# Mutating a minibinder against a DUF7666 domain-containing protein

Target sequence: MRLAYKGFNKDLTCTMGNGTFQYKPGVWYKEEKAYCARTGFHATDNPLDVLGYYREGRYFIVALKGNVDEDGHDTRIAAPEIQLVKELSRIELAREGVMWIANHPHIEIEGVEKNTGTALDGYVIVRGKNPTAKGKMGSTIFLLKENKSGEIAECAEYLIDGEEYLPDTFYDVRGRMRQ

Starting binder: MDYDKVYLQLAKAAAENEKEIFEGKTVEFKAEIPDGEIAFPFRIPKGTMISFKELLAMIMDAFEEALKEAKK

The predicted pose of the binder on its target:
């Protein structure tokens, strides 16, 4: 059994070429009920891949059981059995993605800004030697500082709250204002 | 022993206690096993940045250590 990330429509359904399936948290679904995991909307190991399919959906950590099929080039996972374990907000899903990047620093992925970035849709993930990020009120900035080898040496997350972290102001990985 | 059942029990408990865990507080976990219940404390330093998957791996390691002590 392993954990992975999966997106759903807001009503906890997923859609595939021949139908729409209704899920409930905490229930094991086997083979036919896990059918969405076989086509187009697989569970993934990289949490950020989920946002590519479900920008305005619901997100879960799922448990997968049975023989898993995975491709080393993307993080899609197919399994005959699935259970919804933990619901994640978009920000919580992004945080899981930041930690996945830290563990896979040499894999290039979409949705990560290099060196500097701005939160345009609630959050931004920026990596680099001296990464900086800004956002409007209510945004979350994620910063991943690289070492000389391109590995992730430091990670930080800051909420732009108008008090400790000001809107439209660049911050570095240590939470210091930058110009 | 069905480690998948223990794993899910601890995953759900970790999700319920996530705030306290990441605030650096000690949380008591419990897992039902065939011969009763294993209870153990768990803590990580405040400000630790790990994924939920990594957190659960650490909790499973703590369970394994608690299980060994209970068998002595």
């Amino acid at each position: 059994m392993r954990l992975a990330y999966k997106g759903f429509n807001k009503d906890l359904t997923c859609t595939m070429g021949n139908g729409t399936f209704q899920y409930k948290p905490g229930v094991w679904y086997k083979e036919e009920k896990a059918y969405c995991a076989r086509t187009g909307f697989h569970a993934t190991d990289n949490p950020l891949d989920v946002l590519g399919y479900y920008r305005e959906g619901r997100y879960f950590i799922v448990a997968l059981k049975g023989n898993v099929d995975e491709d080393g080039h993307d993080t899609r996972i197919a399994a005959p059995e699935i259970q919804l374990v933990k619901e994640l907000s978009r920000i919580e899903l992004a945080r899981e993605g930041v930690m996945w990047i830290a563990n896979h620093p040499h894999i290039e992925i979409e949705g990560v800004e290099k060196n500097t970035g701005t939160a345009l849709d609630g959050y931004v993930i920026v990596r680099g030697k001296n990464p900086t990020a800004k956002g409007k009120m209510g945004s979350t900035i994620f910063l991943l500082k690289e070492n000389k080898s391109g590995e992730i040496a430091e990670c930080a997350e800051y909420l732009i709250d108008g008090e400790e972290y000001l809107p439209d102001t660049f911050y570095d990985v240590r939470g210091r204002m930058r110009q | 022993m069905d480690y998948d059942k223990v794993y899910l029990q601890l995953a759900k408990a970790a999700a319920e206690n996530e705030k306290e865990i990441f605030e650096g507080k000690t949380v008591e976990f419990k897992a039902e096993i065939p011969d009763g219940e294993i209870a153990f404390p768990f803590r990580i330093p405040k400000g630790t940045m790990i994924s939920f998957k990594e957190l659960l791996a650490m909790i499973m390691d703590a369970f394994e250590e608690a299980l060994k002590e209970a068998k002595k």

Every structure and binding effect described here is a computational prediction rather than a measurement.

## p.Lys12Pro

Lys12, in the binder's first helix, hydrogen-bonds to the target's Gln83. What does p.Lys12Pro do to binding?

Result: It sharply weakens predicted binding. No reliable bound arrangement emerges. Proline cannot donate the backbone hydrogen bond a helix needs, so it probably distorts this helix besides losing the link to Gln83.

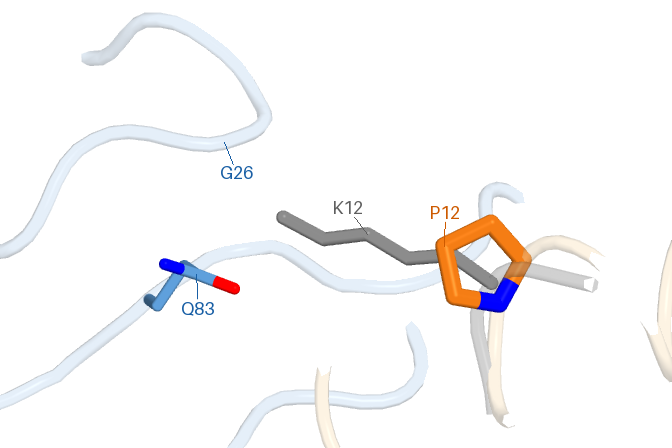
p.Lys12Pro near target Gly26 and Gln83, with the old side chain gray, the new one orange and target residues blue. The close-ups each come from a single predicted structure, whose polar contacts are dashed; the discussion ignores those that don't recur across predictions.

## p.Ala11Lys

Ala11, also in the first helix, only grazes the target's Val85. Statement: p.Ala11Lys would impair recognition of the target. True?

Result: True, predicted recognition suffers badly. The variant has no dependable placement on the target. A long, charged side chain likely fits poorly against this hydrophobic patch.

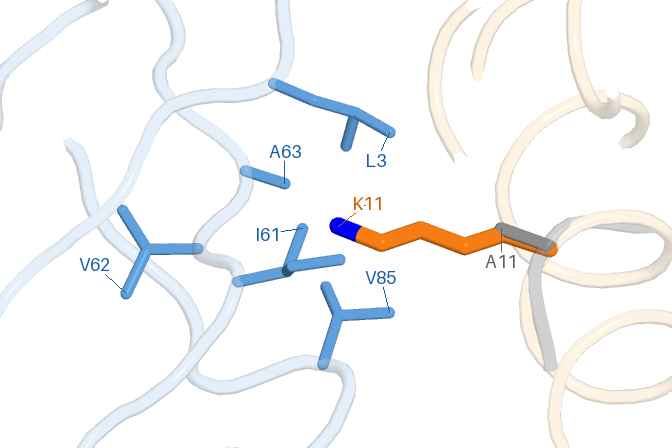
p.Ala11Lys overlaid on the earlier pose, with target Leu3, Ile61, Val62, Ala63 and Val85.

## p.Glu18Asp

The binder's Glu18, further along that helix, forms a salt bridge with the target's Lys86 but sits near its negatively charged Glu92. Is p.Glu18Asp likely to make the binder stickier?

Result: Yes, it is predicted to be stickier, and this variant becomes the running best. The shorter aspartate has both the same salt bridge and the same unfavorable neighbor, so the contacts do not explain the gain.

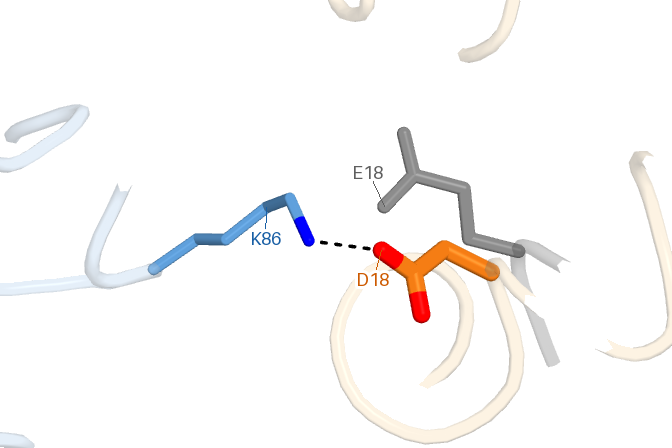
p.Glu18Asp beside target Lys86.

## p.Ala11Leu

The running best still has Ala11, with its marginal touch on the target's Val85. Does p.Ala11Leu leave binding unchanged?

Result: Yes, predicted binding is about the same, so alanine stays. Leucine reaches the target's Leu3, which the binder's Tyr7 releases. Binder Asp4 gains a salt bridge to target Lys65, while binder Asp18 loses its bridge to Lys86. These exchanges may cancel out, and the site seems to tolerate hydrophobic bulk better than lysine's charge.

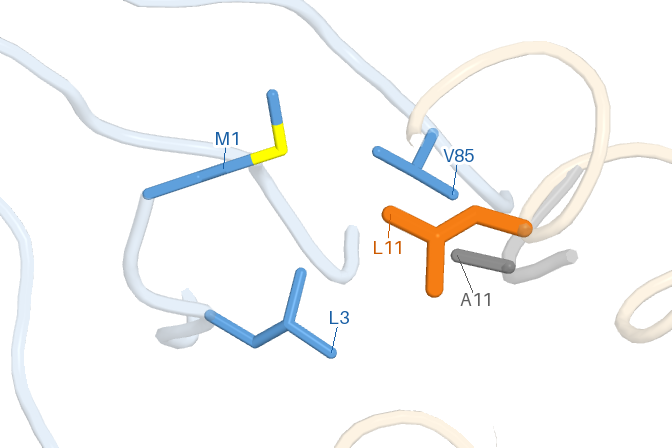
p.Ala11Leu with target Met1, Leu3 and Val85.

## p.Phe52Tyr

Phe52, in the binder's second helix, nestles against the target's Leu3, Ile61 and Lys86, and makes a backbone hydrogen bond with its Glu96. What does p.Phe52Tyr do to binding?

Result: It weakens modelled binding. Tyrosine keeps all those partners, so no lost contact accounts for the drop. Its added hydroxyl may be awkward in a snug, largely nonpolar space.

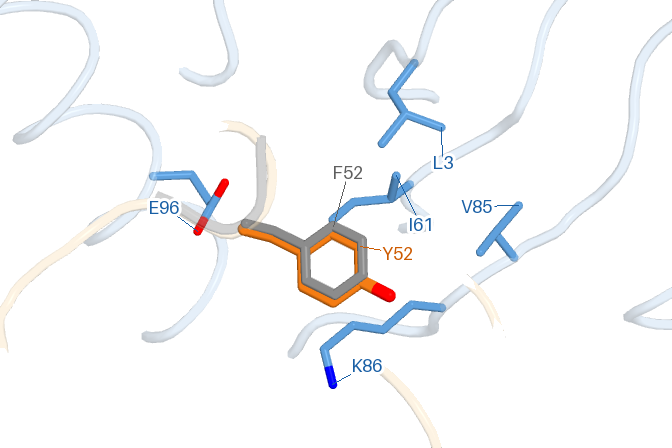
p.Phe52Tyr among target Leu3, Ile61, Val85, Lys86 and Glu96.

## p.Lys12Gly

The binder's Lys12 still hydrogen-bonds to the target's Gln83. Statement: p.Lys12Gly would impair recognition. True?

Result: True, recognition is expected to decline. Glycine makes no lasting contact with the target. Like proline, it removes the hydrogen bond and suits helices poorly, though its flexibility is probably less disruptive than proline's kink.

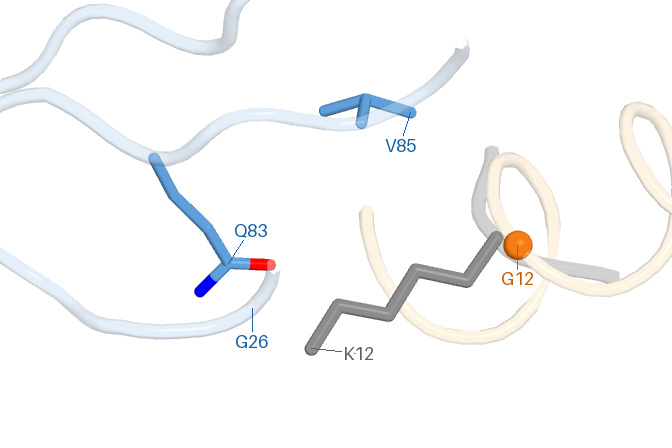
p.Lys12Gly near target Gly26, Gln83 and Val85.

## p.Phe52Trp

The binder's Phe52 rests against target Leu3, Ile61 and Lys86, its backbone bonded to Glu96. Is p.Phe52Trp likely to make the binder stickier?

Result: No, it is likely far less sticky in the model. Tryptophan keeps Ile61, Lys86 and the backbone bond, but trades Leu3 for closer contact with Glu96. Elsewhere, binder Ala15 and Lys19 gain polar links to the target while Asp18 loses its salt bridge. The double ring may be too large to seat as phenylalanine does.

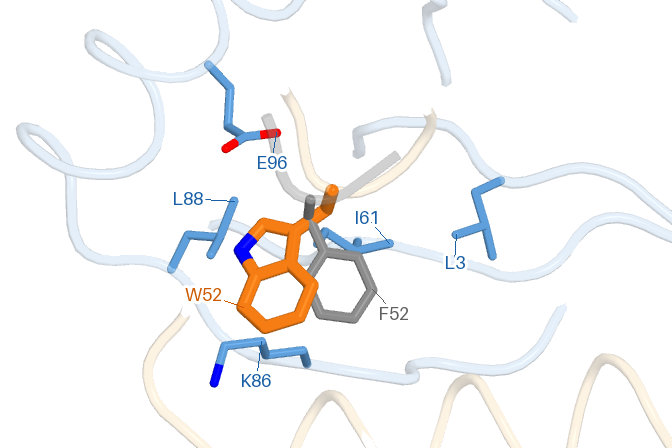
p.Phe52Trp among target Leu3, Ile61, Lys86, Leu88 and Glu96.

## p.Leu8Glu

Leu8, in the binder's first helix, leans on the target's Met1 and Trp28. Does p.Leu8Glu leave binding unchanged?

Result: No, predicted binding goes up, and this variant, which retains Asp18, becomes the running best. The binder shifts, and Glu8 lies against the target's Gly26. Binder Asp4 leaves Met1 for Trp28, Tyr7 leaves Leu3 for Trp28 and Val85, and Lys12 lets go of Gln83. Glutamate forms no salt bridge, so the benefit plausibly comes from this reseating of the helix.

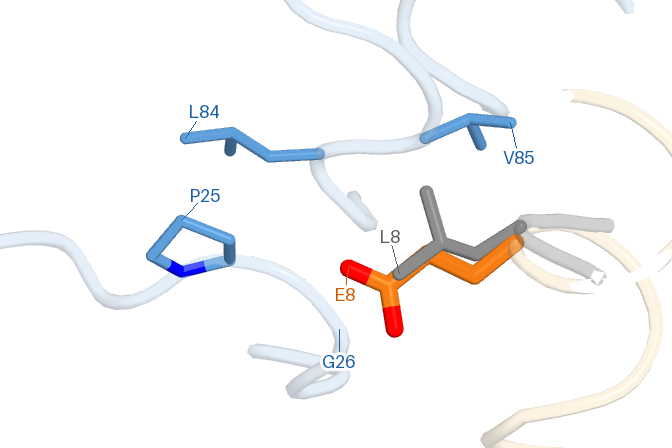
p.Leu8Glu, with the old binder overlaid on the new pose, near target Pro25, Gly26, Leu84 and Val85.

## p.Ser51Gln

Ser51, in the loop just before the binder's second helix, touches the target's Glu96 and Met99. What does p.Ser51Gln do to binding?

Result: It weakens computed binding. Glutamine hydrogen-bonds to target Tyr5 and Asn103 and touches Met99 and Trp100. However, the binder moves: its Asp4 and Tyr7 leave Trp28, and Tyr7 also leaves Val85. The local gains apparently fail to repay those distant losses.

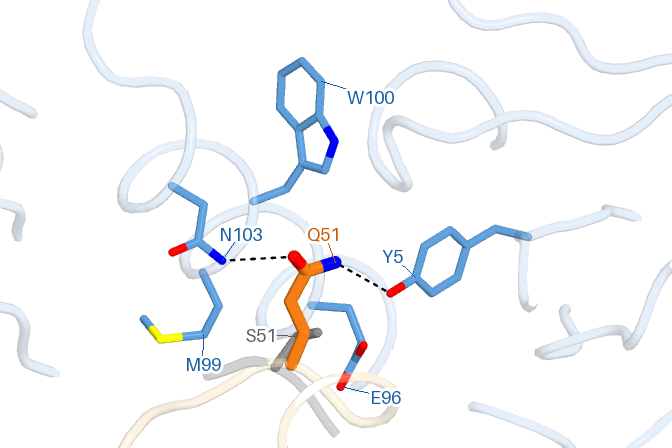
p.Ser51Gln with target Tyr5, Glu96, Met99, Trp100 and Asn103.

## p.Ser51Asp

The running best keeps Ser51 against the target's Glu96 and Met99. Statement: p.Ser51Asp would impair recognition. True?

Result: True, the model predicts severe impairment. Aspartate still touches Met99 but brings a negative charge close to Glu96. Repulsion probably adds to the cost of a shift that again pulls binder Asp4 and Tyr7 off the target's Trp28.

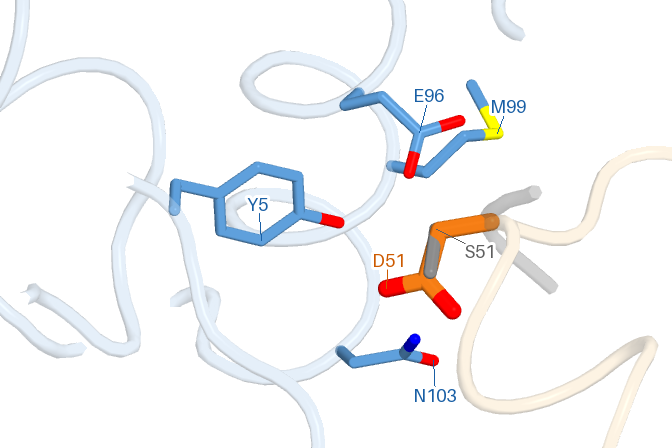
p.Ser51Asp with target Tyr5, Glu96, Met99 and Asn103.

## p.Asp4Leu

Asp4, in the binder's opening loop, lies against the target's Trp28 and makes a backbone hydrogen bond with its Gln83. Is p.Asp4Leu likely to make the binder stickier?

Result: No, predicted stickiness falls steeply. Leucine touches target Met1 and Trp28, but the hydrogen bond disappears. Binder Tyr7 loses Trp28, Ala11 loses Lys86 and Met60 loses Leu3. Aspartate seems to position this end of the binder in a way that a greasy side chain cannot.

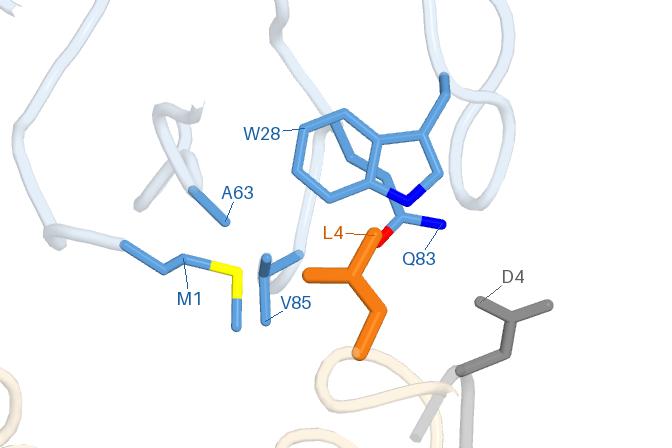
p.Asp4Leu, with the old binder overlaid on the new pose, near target Met1, Trp28, Ala63, Gln83 and Val85.

## p.Glu8Ser

The binder's Glu8 sits against the target's Gly26. Does p.Glu8Ser leave binding unchanged?

Result: No, modelled binding drops a long way. Serine merely brushes target Met1, Trp28 and Gln83. The binder shifts, restoring some earlier contacts but giving up those of Asp4 and Tyr7 with Trp28. Polarity alone appears insufficient at position 8, where glutamate's length or charge may matter.

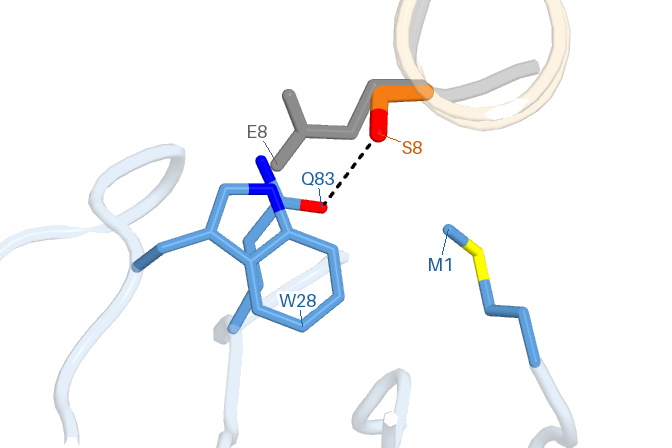
p.Glu8Ser, with the old binder overlaid on the new pose, near target Met1, Trp28 and Gln83.

## p.Phe52Tyr alongside Glu8

With Glu8 in place, the binder's Phe52 touches the target's Ile61 and keeps its backbone bond to Glu96. What does p.Phe52Tyr do to binding in this setting?

Result: It greatly weakens predicted binding. Tyrosine holds both contacts and adds Lys86, but binder Ala11 loses Lys86 and Tyr7 loses the target's Val85. The hydroxyl may crowd the first helix away from the surface.

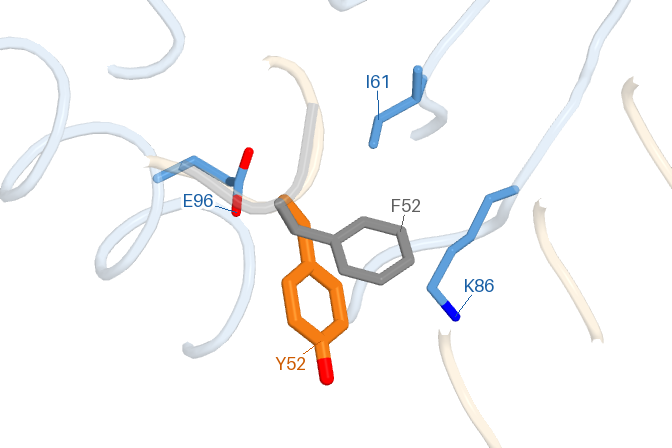
p.Phe52Tyr with target Ile61, Lys86 and Glu96.

## p.Asp2Glu

Asp2, in the binder's opening loop, has no persistent contact with the target. Statement: p.Asp2Glu would impair recognition. True?

Result: Not true; predicted recognition stays about level, and the running best keeps aspartate. Glutamate finds no steady partner either, as might be expected for a conservative swap outside the interface.

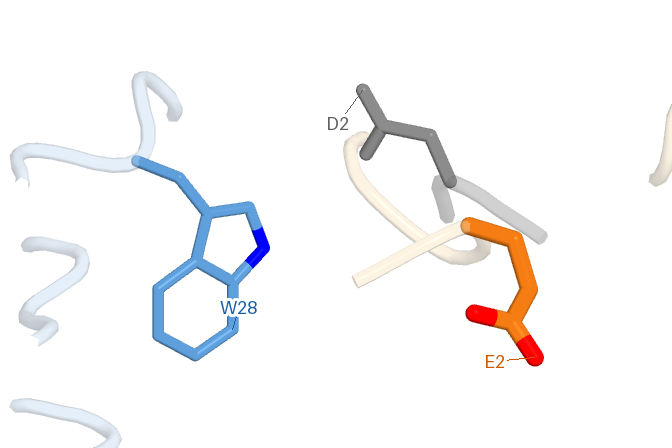
p.Asp2Glu shown with target Trp28.

## p.Ser51Ala

The binder's Ser51 contacts target Glu96 and Met99. Is p.Ser51Ala likely to make the binder stickier?

Result: No, it is expected to be much less sticky. Alanine keeps only Met99, and the binder shifts, with its Asp4 and Tyr7 leaving the target's Trp28. Since larger, charged and smaller replacements all disturb the pose, serine's combination of small size and a hydroxyl probably matters.

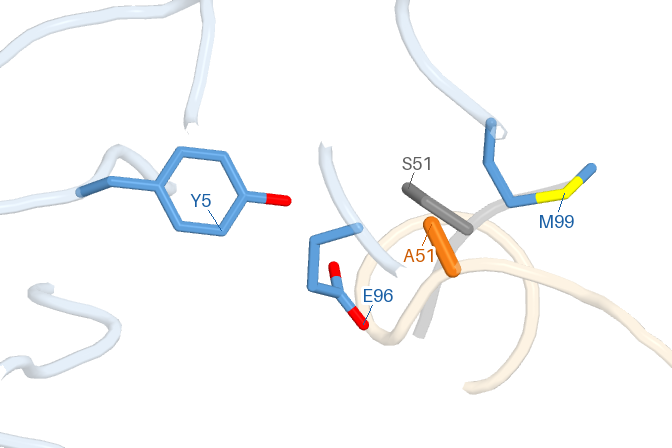
p.Ser51Ala with target Tyr5, Glu96 and Met99.

## p.Lys53Ile

Lys53, in the binder's second helix, stretches along the target's Leu3, Ala4, Tyr5 and Ile61 and has a backbone hydrogen bond with Glu96. Does p.Lys53Ile leave binding unchanged?

Result: No, computed binding falls heavily. Isoleucine retains just Leu3 and Tyr5, and another shift takes binder Asp4 and Tyr7 away from target Trp28. A short, branched side chain likely cannot cover the surface that lysine's long, flexible one does.

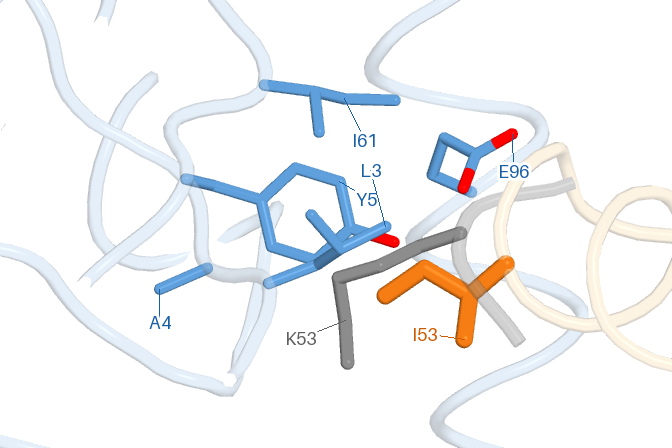
p.Lys53Ile with target Leu3, Ala4, Tyr5, Ile61 and Glu96.

## The best design

The overall best carries p.Leu8Glu and p.Glu18Asp. It is predicted to bind far better than the starting design, with a confidently modelled interface.

Final binder: MDYDKVYEQLAKAAAENDKEIFEGKTVEFKAEIPDGEIAFPFRIPKGTMISFKELLAMIMDAFEEALKEAKK

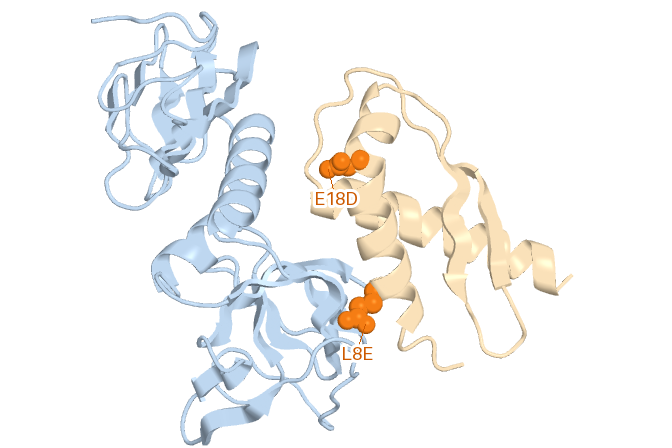
The final complex, with the target pale blue, the binder pale orange and side chains that differ from the start as orange spheres.

## What this target wants from a binder

The predictions favor two areas of contact. In one, binder Asp4 and Tyr7 meet the target's Trp28, with Asp4 also bonded to Gln83 and Tyr7's aromatic ring spanning Met1, Ala63 and Val85. Glutamate at position 8 supports this arrangement better than leucine or serine. Position 11 takes alanine, and tolerated leucine in the earlier pose. Aspartate is preferred to glutamate at position 18, although it has no steady contact in the final model.

In the other, the predictions favor small, polar Ser51 beside target Glu96 and Met99, a plain phenyl ring at position 52 against Ile61, and long Lys53 across Leu3, Ala4, Tyr5 and Ile61. Positions 52 and 53 both make backbone hydrogen bonds with Glu96. The binder's hydrophobic Leu56 and Met60 also cover target Leu3, though neither was varied.

The predictions argue against proline or glycine at binder position 12, lysine at 11, leucine at 4, larger rings at 52, isoleucine at 53 and any tested replacement for Ser51, including a negative charge beside Glu96. Above all, they discourage local gains that pull Tyr7 away from the target's Trp28 and Val85.